Designing a small binder for a halobacterial thioredoxin

The landmark of this site is a tryptophan just ahead of the target's Cys-Gly-Pro-Cys redox motif. The target is a thioredoxin from Halobacteria, and the binder is an 88-residue minibinder. All structures and binding effects here, however plausible, are computed rather than measured.

Target: MTVRLLDFHADWCGPCKTQDPILEELQEELGDAFELQKIDVDEQQDVANQYQVRSLPTLIVESDDGVVDRFVGVTQKEDLEDAISQAAAAA

Starting binder: SEKVERRALMMLNSAYNEENGAFWDLEEFKESFLKTLSEFESVDDFIDFFDENADLIDKVAEKYGLEDFFEEAKEEILEVVKIKEELQ

Modelled complex:
């Protein structure tokens, strides 16, 4: 069972740059608990549409059973940690 | 096309929803938005996009001081789209 964190971003998205160090810190602390997948919406528009992403940044926590949580806007490490823990526990 | 409209709208929604300011990328946003607008191939689609999203555009413009940018972009890119449509 794999927990994934999807980070939807683009080069024109300033707040996405603010999100990056938060994700780096999360990876250092919980890196074995989830897989980070960064999705550039300009390169992968169909994926962004599949997840109904309408603004950036958007962060989605999912497991093999589907989407667990969805966050629009810059999201703090603690909220992401909670969502990842919930996804891992529910599997 | 639908992809052009979707990207332009996502850019506007992202700028509007940002609470902590995206201004450090403002020039990249402007360049990317103009490039996206230039990809319209139909004058009617271009005009409809601005009409349908006028309130969102006004809100983004007011938030970032981009009123002149959006007005000038609409006028300038409309001429580009008109030329493209005529040359087809």
């Amino acid at each position: 069972m794999t927990v994934r964190l999807l980070d939807f971003h683009a080069d024109w998205c300033g707040p996405c740059k603010t999100q990056d160090p938060i994700l780096e810190e999360l990876q250092e602390e919980l890196g074995d608990a989830f897989e980070l997948q960064k999705i550039d919406v300009d390169e992968q528009q169909d994926v962004a549409n599949q997840y109904q992403v309408r603004s950036l940044p958007t962060l989605i926590v999912e497991s093999d059973d589907g989407v667990v949580d969805r966050f629009v806007g810059v999201t703090q490490k603690e909220d992401l940690e909670d969502a990842i823990s919930q996804a891992a526990a529910a599997a | 096309s639908e992809k052009v409209e979707r990207r332009a709208l996502m850019m506007l929604n992202s700028a509007y929803n940002e609470e902590n300011g995206a201004f450090w990328d403002l020039e990249e946003f402007k360049e990317s938005f103009l490039k996206t607008l230039s990809e319209f191939e139909s004058v009617d689609d271009f005009i409809d996009f601005f009409d349908e999203n006028a309130d969102l555009i006004d809100k983004v413009a007011e938030k970032y001081g981009l009123e002149d940018f959006f007005e000038e972009a609409k006028e300038e890119i409309l001429e580009v789209v008109k030329i493209k449509e005529e040359l087809q």

That tryptophan is W12, and the binder's first two helices meet it. Each variant is built on, and compared with, the best design so far, which I call the template.

The first variant makes R7E and M10K in helix 1. R7 forms a salt bridge with target D42, while M10 rests against target W12, V41 and L56. Per the model, the pair probably impairs recognition severely. No reliable bound structure emerges. Putting an acid beside an aspartate and a charge into a hydrophobic patch could each explain that.

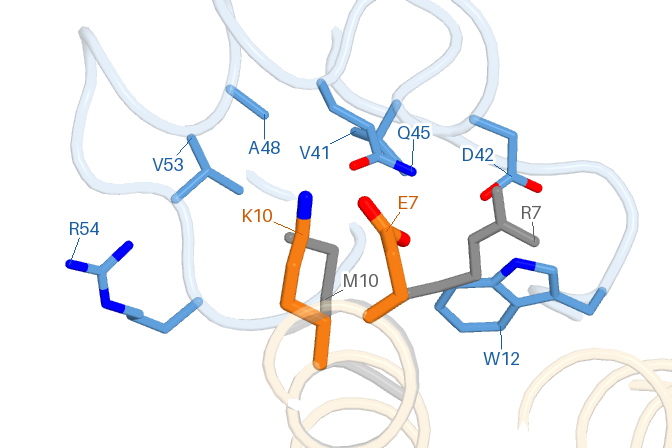
M10K and R7E laid onto the template's pose near target W12, V41 and D42, with old side chains gray, new ones orange and target residues blue. These views use one predicted model apiece and draw its polar contacts as dashes; the text counts only contacts that most of the models share.

Next come R6F and F29H. R6, in helix 1, only grazes target Q45 and N49, and F29, in helix 2, has no lasting contact. Think of these as a predicted upgrade to binding, so both enter the template. F6 lies against target Q45, A48 and N49, and H29 reaches W12. Binder M10 adds target V53, R54 and S55, although binder S14 stops packing on L56 and S32 on W12. A flat ring may cover that target helix better than a flexible arginine, but the credit is shared.

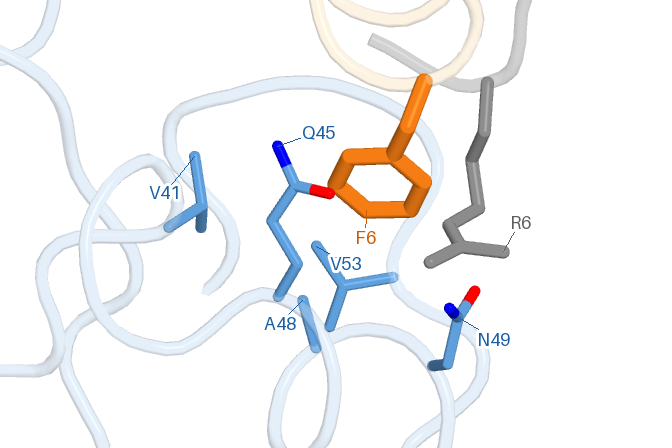
R6F beside target Q45, A48 and N49.

Now take S14T, E18Q, K74Y and L78K. S14, in helix 1, touches target W12 and S55 and hydrogen bonds to the L56 backbone. Loop residue E18 brushes target P15, while K74 and L78, in helix 4, make no steady contact. Predicted binding rises, and all four are carried forward. T14 keeps W12 and the hydrogen bond but loses S55, Q18 settles onto P15, and binder R7 gains W12. Threonine preserves the hydroxyl, and neutral glutamine may suit a proline surface better than an acid. Y74 and K78 stay off the interface.

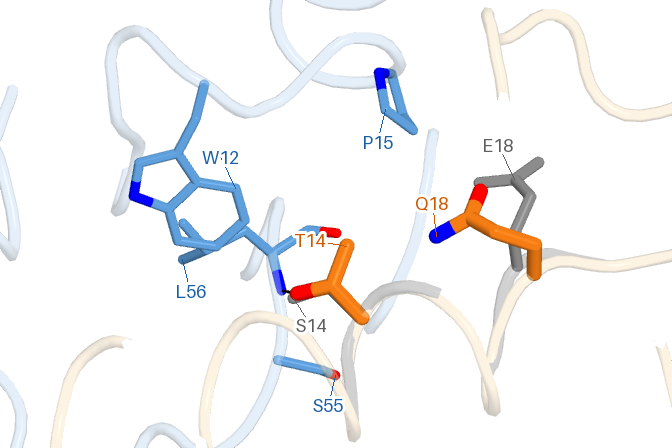
S14T and E18Q with target W12, P15, S55 and L56.

Another variant combines R7Y, T14V, W24I and H29S. R7, T14 and H29 all touch target W12, with R7 also bridging to D42 and T14 bonding to L56, while loop residue W24 leans on target P15. Swap these in and the binder is expected to end up far weaker. The model cannot place it with confidence. Tyrosine cannot form the salt bridge and valine has no hydroxyl, though the smaller side chains at 24 and 29 may matter too.

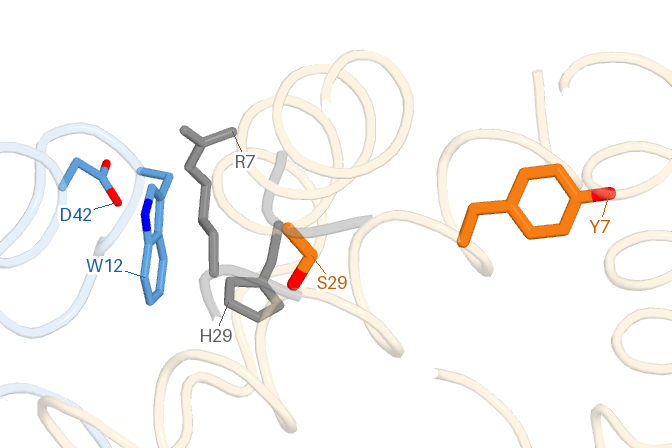
R7Y and H29S laid onto the template's pose near target W12 and D42.

Consider K3R, R7Y, N17I and F23L. In helix 1, K3 has a backbone hydrogen bond with target Q45, R7 pairs with D42, and N17 hydrogen bonds to target S55. Loop residue F23 skims target P15 and T18. This variant's modelled grip is much looser than before, with no dependable pose. Removing the polar partners of D42 and S55 is a plausible cause.

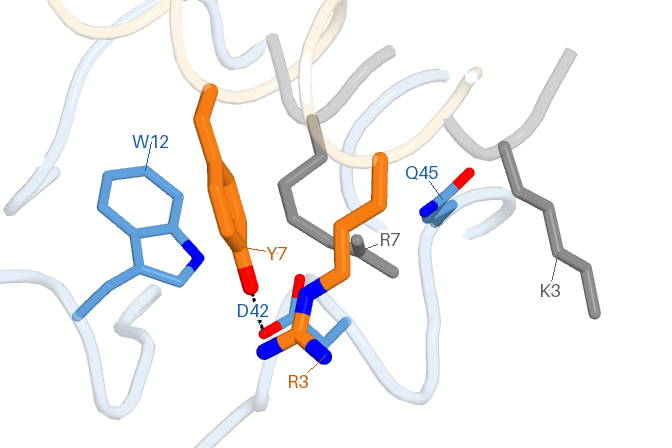
R7Y and K3R near target W12, D42 and Q45.

N13D and T14S alter neighbors in helix 1 that hydrogen bond to the target backbone, at R54 and L56 respectively. The binder with both is predicted to underperform the template badly. S14 keeps the L56 bond, while D13 loses the R54 bond and has a backbone one with target S55 instead. Binder R7 also leaves W12. Since serine served in earlier templates, I suspect D13 more: aspartate's side chain cannot donate a hydrogen bond to a backbone carbonyl as asparagine's can.

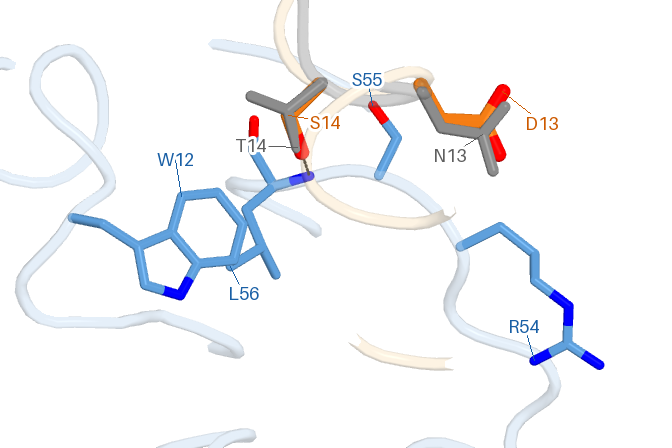
T14S and N13D with target W12, R54, S55 and L56.

L9Y and T14Y put two rings on helix 1, where L9 hardly reaches target R54 and T14 sits against W12 and the L56 backbone. Per the model, they probably do major harm to recognition. No convincing complex forms, perhaps because tyrosine is too large for threonine's place.

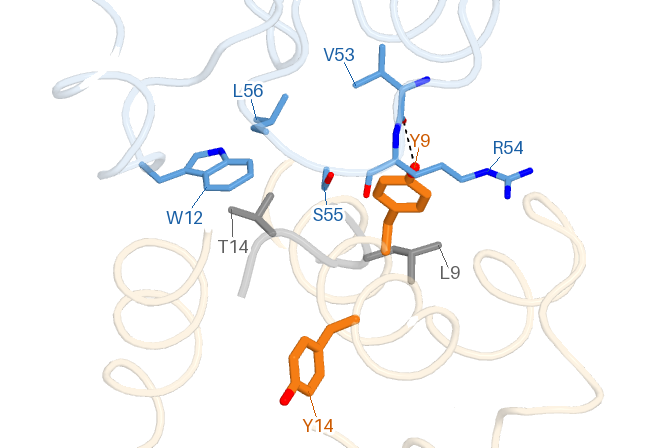
L9Y and T14Y near target W12, R54 and L56.

R7L and H29E replace two residues that touch target W12, the arginine also pairing with D42. Think of this as a steep predicted downgrade, with no trustworthy pose. Leucine offers nonpolar surface but no charge for D42, and glutamate gives up the ring beside W12, so either could be responsible.

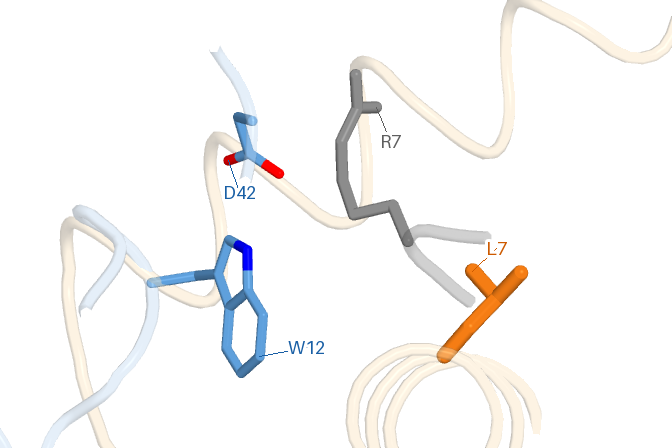
R7L laid onto the template's pose beside target W12 and D42.

Then there are K3R and Q18K, where K3 meets target Q45 and Q18 covers target P15. Computed binding drops. R3 reproduces the lysine's contacts, and binder T14 picks up packing on L56, but K18 has no stable partner. Losing the P15 contact seems the likelier cost.

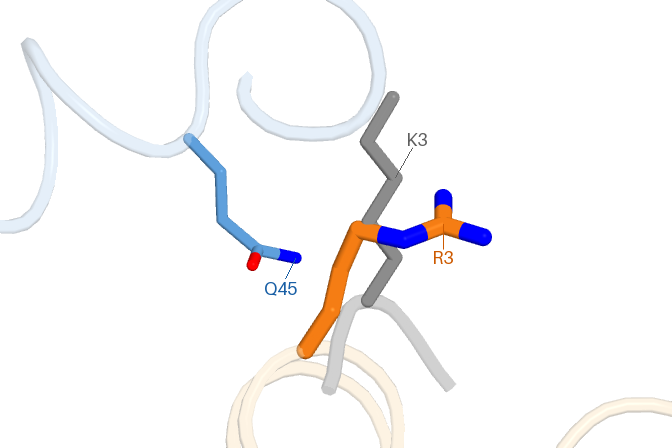
K3R beside target Q45.

M10D and Q18W change the methionine spanning target W12, V41 and V53 through L56, along with the glutamine on P15. Swap them in and the model gives a much weaker binder, with no settled placement. Burying a short, charged aspartate there is probably costly, and the bulky W18 may add to the trouble.

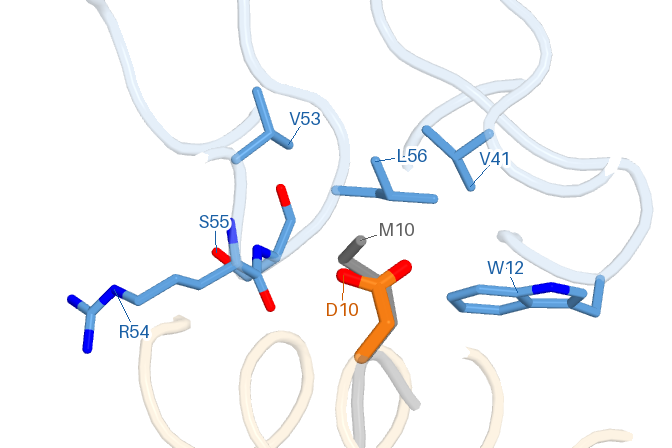
M10D laid onto the template's pose among target W12, V41, V53 and L56.

R7Y is also paired with S32L. R7 holds target W12 and D42, whereas S32, in helix 2, is at the fringe of W12. The predicted grip is far looser than before, and the pose is uncertain. Because S32 contributes so little contact, this points toward the lost salt bridge, although leucine could also crowd the site.

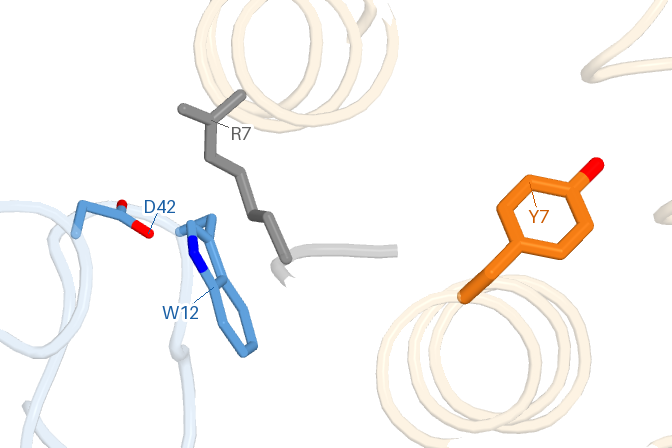
R7Y laid onto the template's pose next to target W12 and D42.

M11L and W24Y look conservative. M11, in helix 1, lies on target W12, and W24 on target P15. The binder with these edits falls far short of the template in the model. L11 still touches W12, but Y24 makes no lasting contact and binder R7 slips off W12. The smaller ring may not reach P15, and branched leucine may disturb the packing around W12.

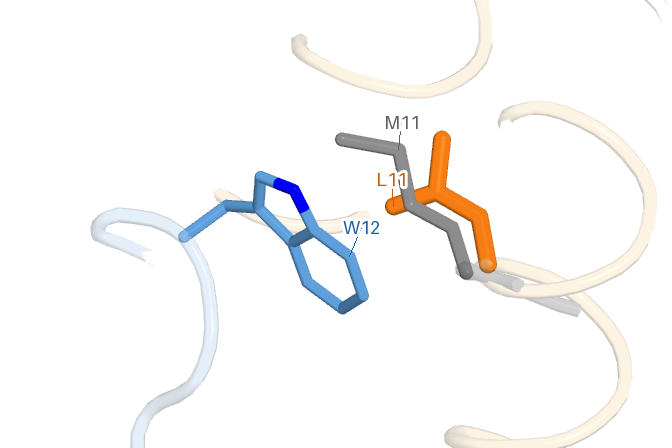
M11L against target W12.

K3T, M10L, N13E and T14R run along helix 1. They replace the contact with target Q45, the methionine over the hydrophobic patch, and the partners of the R54 and L56 backbone. Per the model, recognition is probably greatly impaired. With no credible pose and so much changed, I cannot single out a cause.

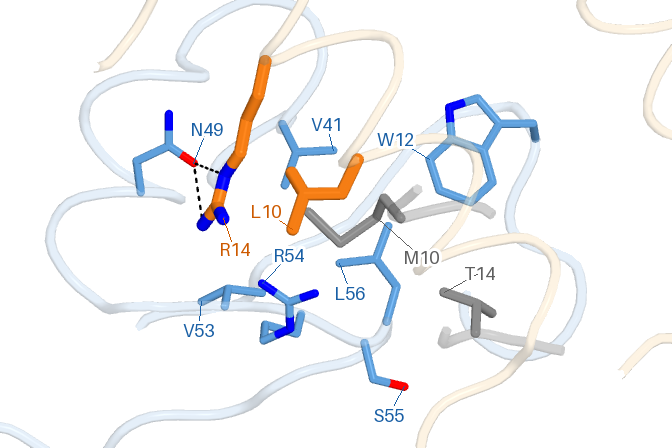
M10L and T14R near target W12, V41, R54 and L56.

M11H and S32E both border target W12, which M11 packs against and S32 scarcely touches. Think of them as a large downgrade in predicted binding. Both new residues contact W12, and binder T14 and A22 gain L56 and P15 respectively, while R7 loses W12. The contacts do not readily explain so large a fall, though more polar surroundings may suit the tryptophan poorly.

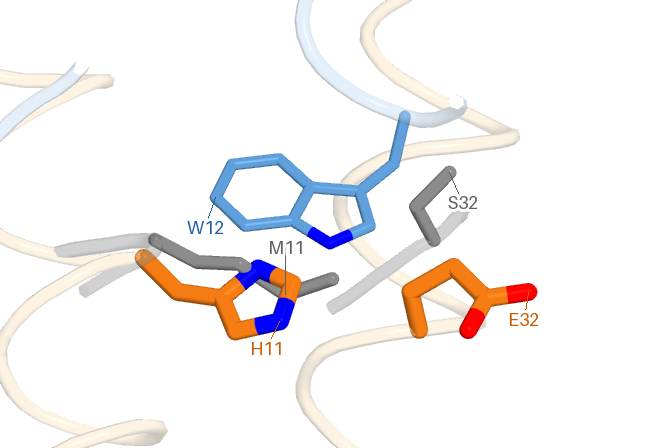
M11H and S32E around target W12.

Now try N17Y, F23S, W24M and E28D. N17 bonds to target S55, F23 brushes P15 and T18, W24 rests on P15, and E28, in helix 2, forms a salt bridge with target K17. Modelled binding drops. Y17 and M24 only graze their partners, S23 and D28 lose steady contact, and binder R7 leaves W12. Several modest losses around the rim probably add up.

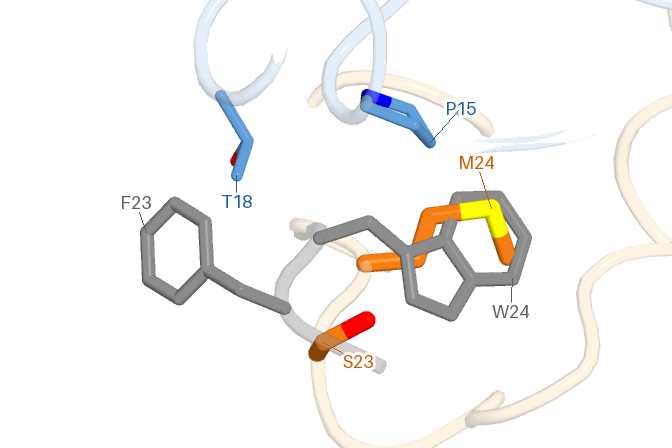
F23S and W24M near target P15 and T18.

G21P and E31K change a loop residue and a helix 2 residue, neither in steady contact with the target. Swap them in and the binder is predicted to end up stronger, so both are kept. They remain off the interface, but binder F23 now packs against target T18 and V74. Proline may stiffen the loop in a useful shape, though an effect of the charge reversal cannot be excluded.

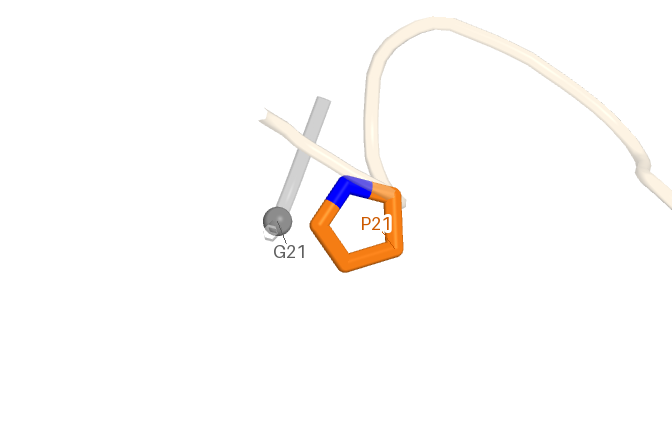
G21P, with no target residue close enough to be drawn.

That variant is the best overall, with a confidently modelled interface and far better predicted binding than the start. It carries R6F, S14T, E18Q, G21P, F29H, E31K, K74Y and L78K.

Final binder: SEKVEFRALMMLNTAYNQENPAFWDLEEHKKSFLKTLSEFESVDDFIDFFDENADLIDKVAEKYGLEDFFEEAYEEIKEVVKIKEELQ

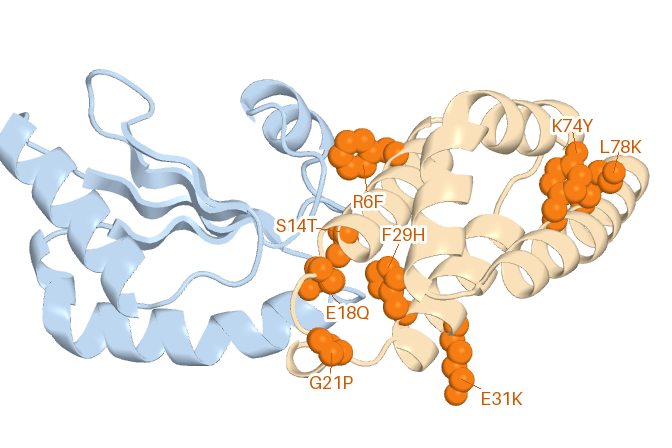
The final complex, with the target pale blue, the binder pale orange and side chains that differ from the start as orange spheres.

So what does this target want? The predictions favor a helix carrying R7 for target D42, flexible hydrophobic M10 across W12, V41 and V53 through L56, and M11 on W12. Along the target's R54 to L56 loop, they favor neutral hydrogen bonders: N13, N17 and a small hydroxyl residue at 14, threonine in the best design. At the edges, the preferred binder residues are F6 on the Q45 and N49 helix, H29 on W12, and Q18, F23 and W24 around target P15, T18 and V74, with P21 possibly bracing their loop.

The predictions argue against replacing R7, putting a charge at binder position 10 or an acid at 13, removing the hydroxyl or adding much bulk at 14, and shrinking W24. Every edit was tested in company, so these position-by-position preferences remain inferences.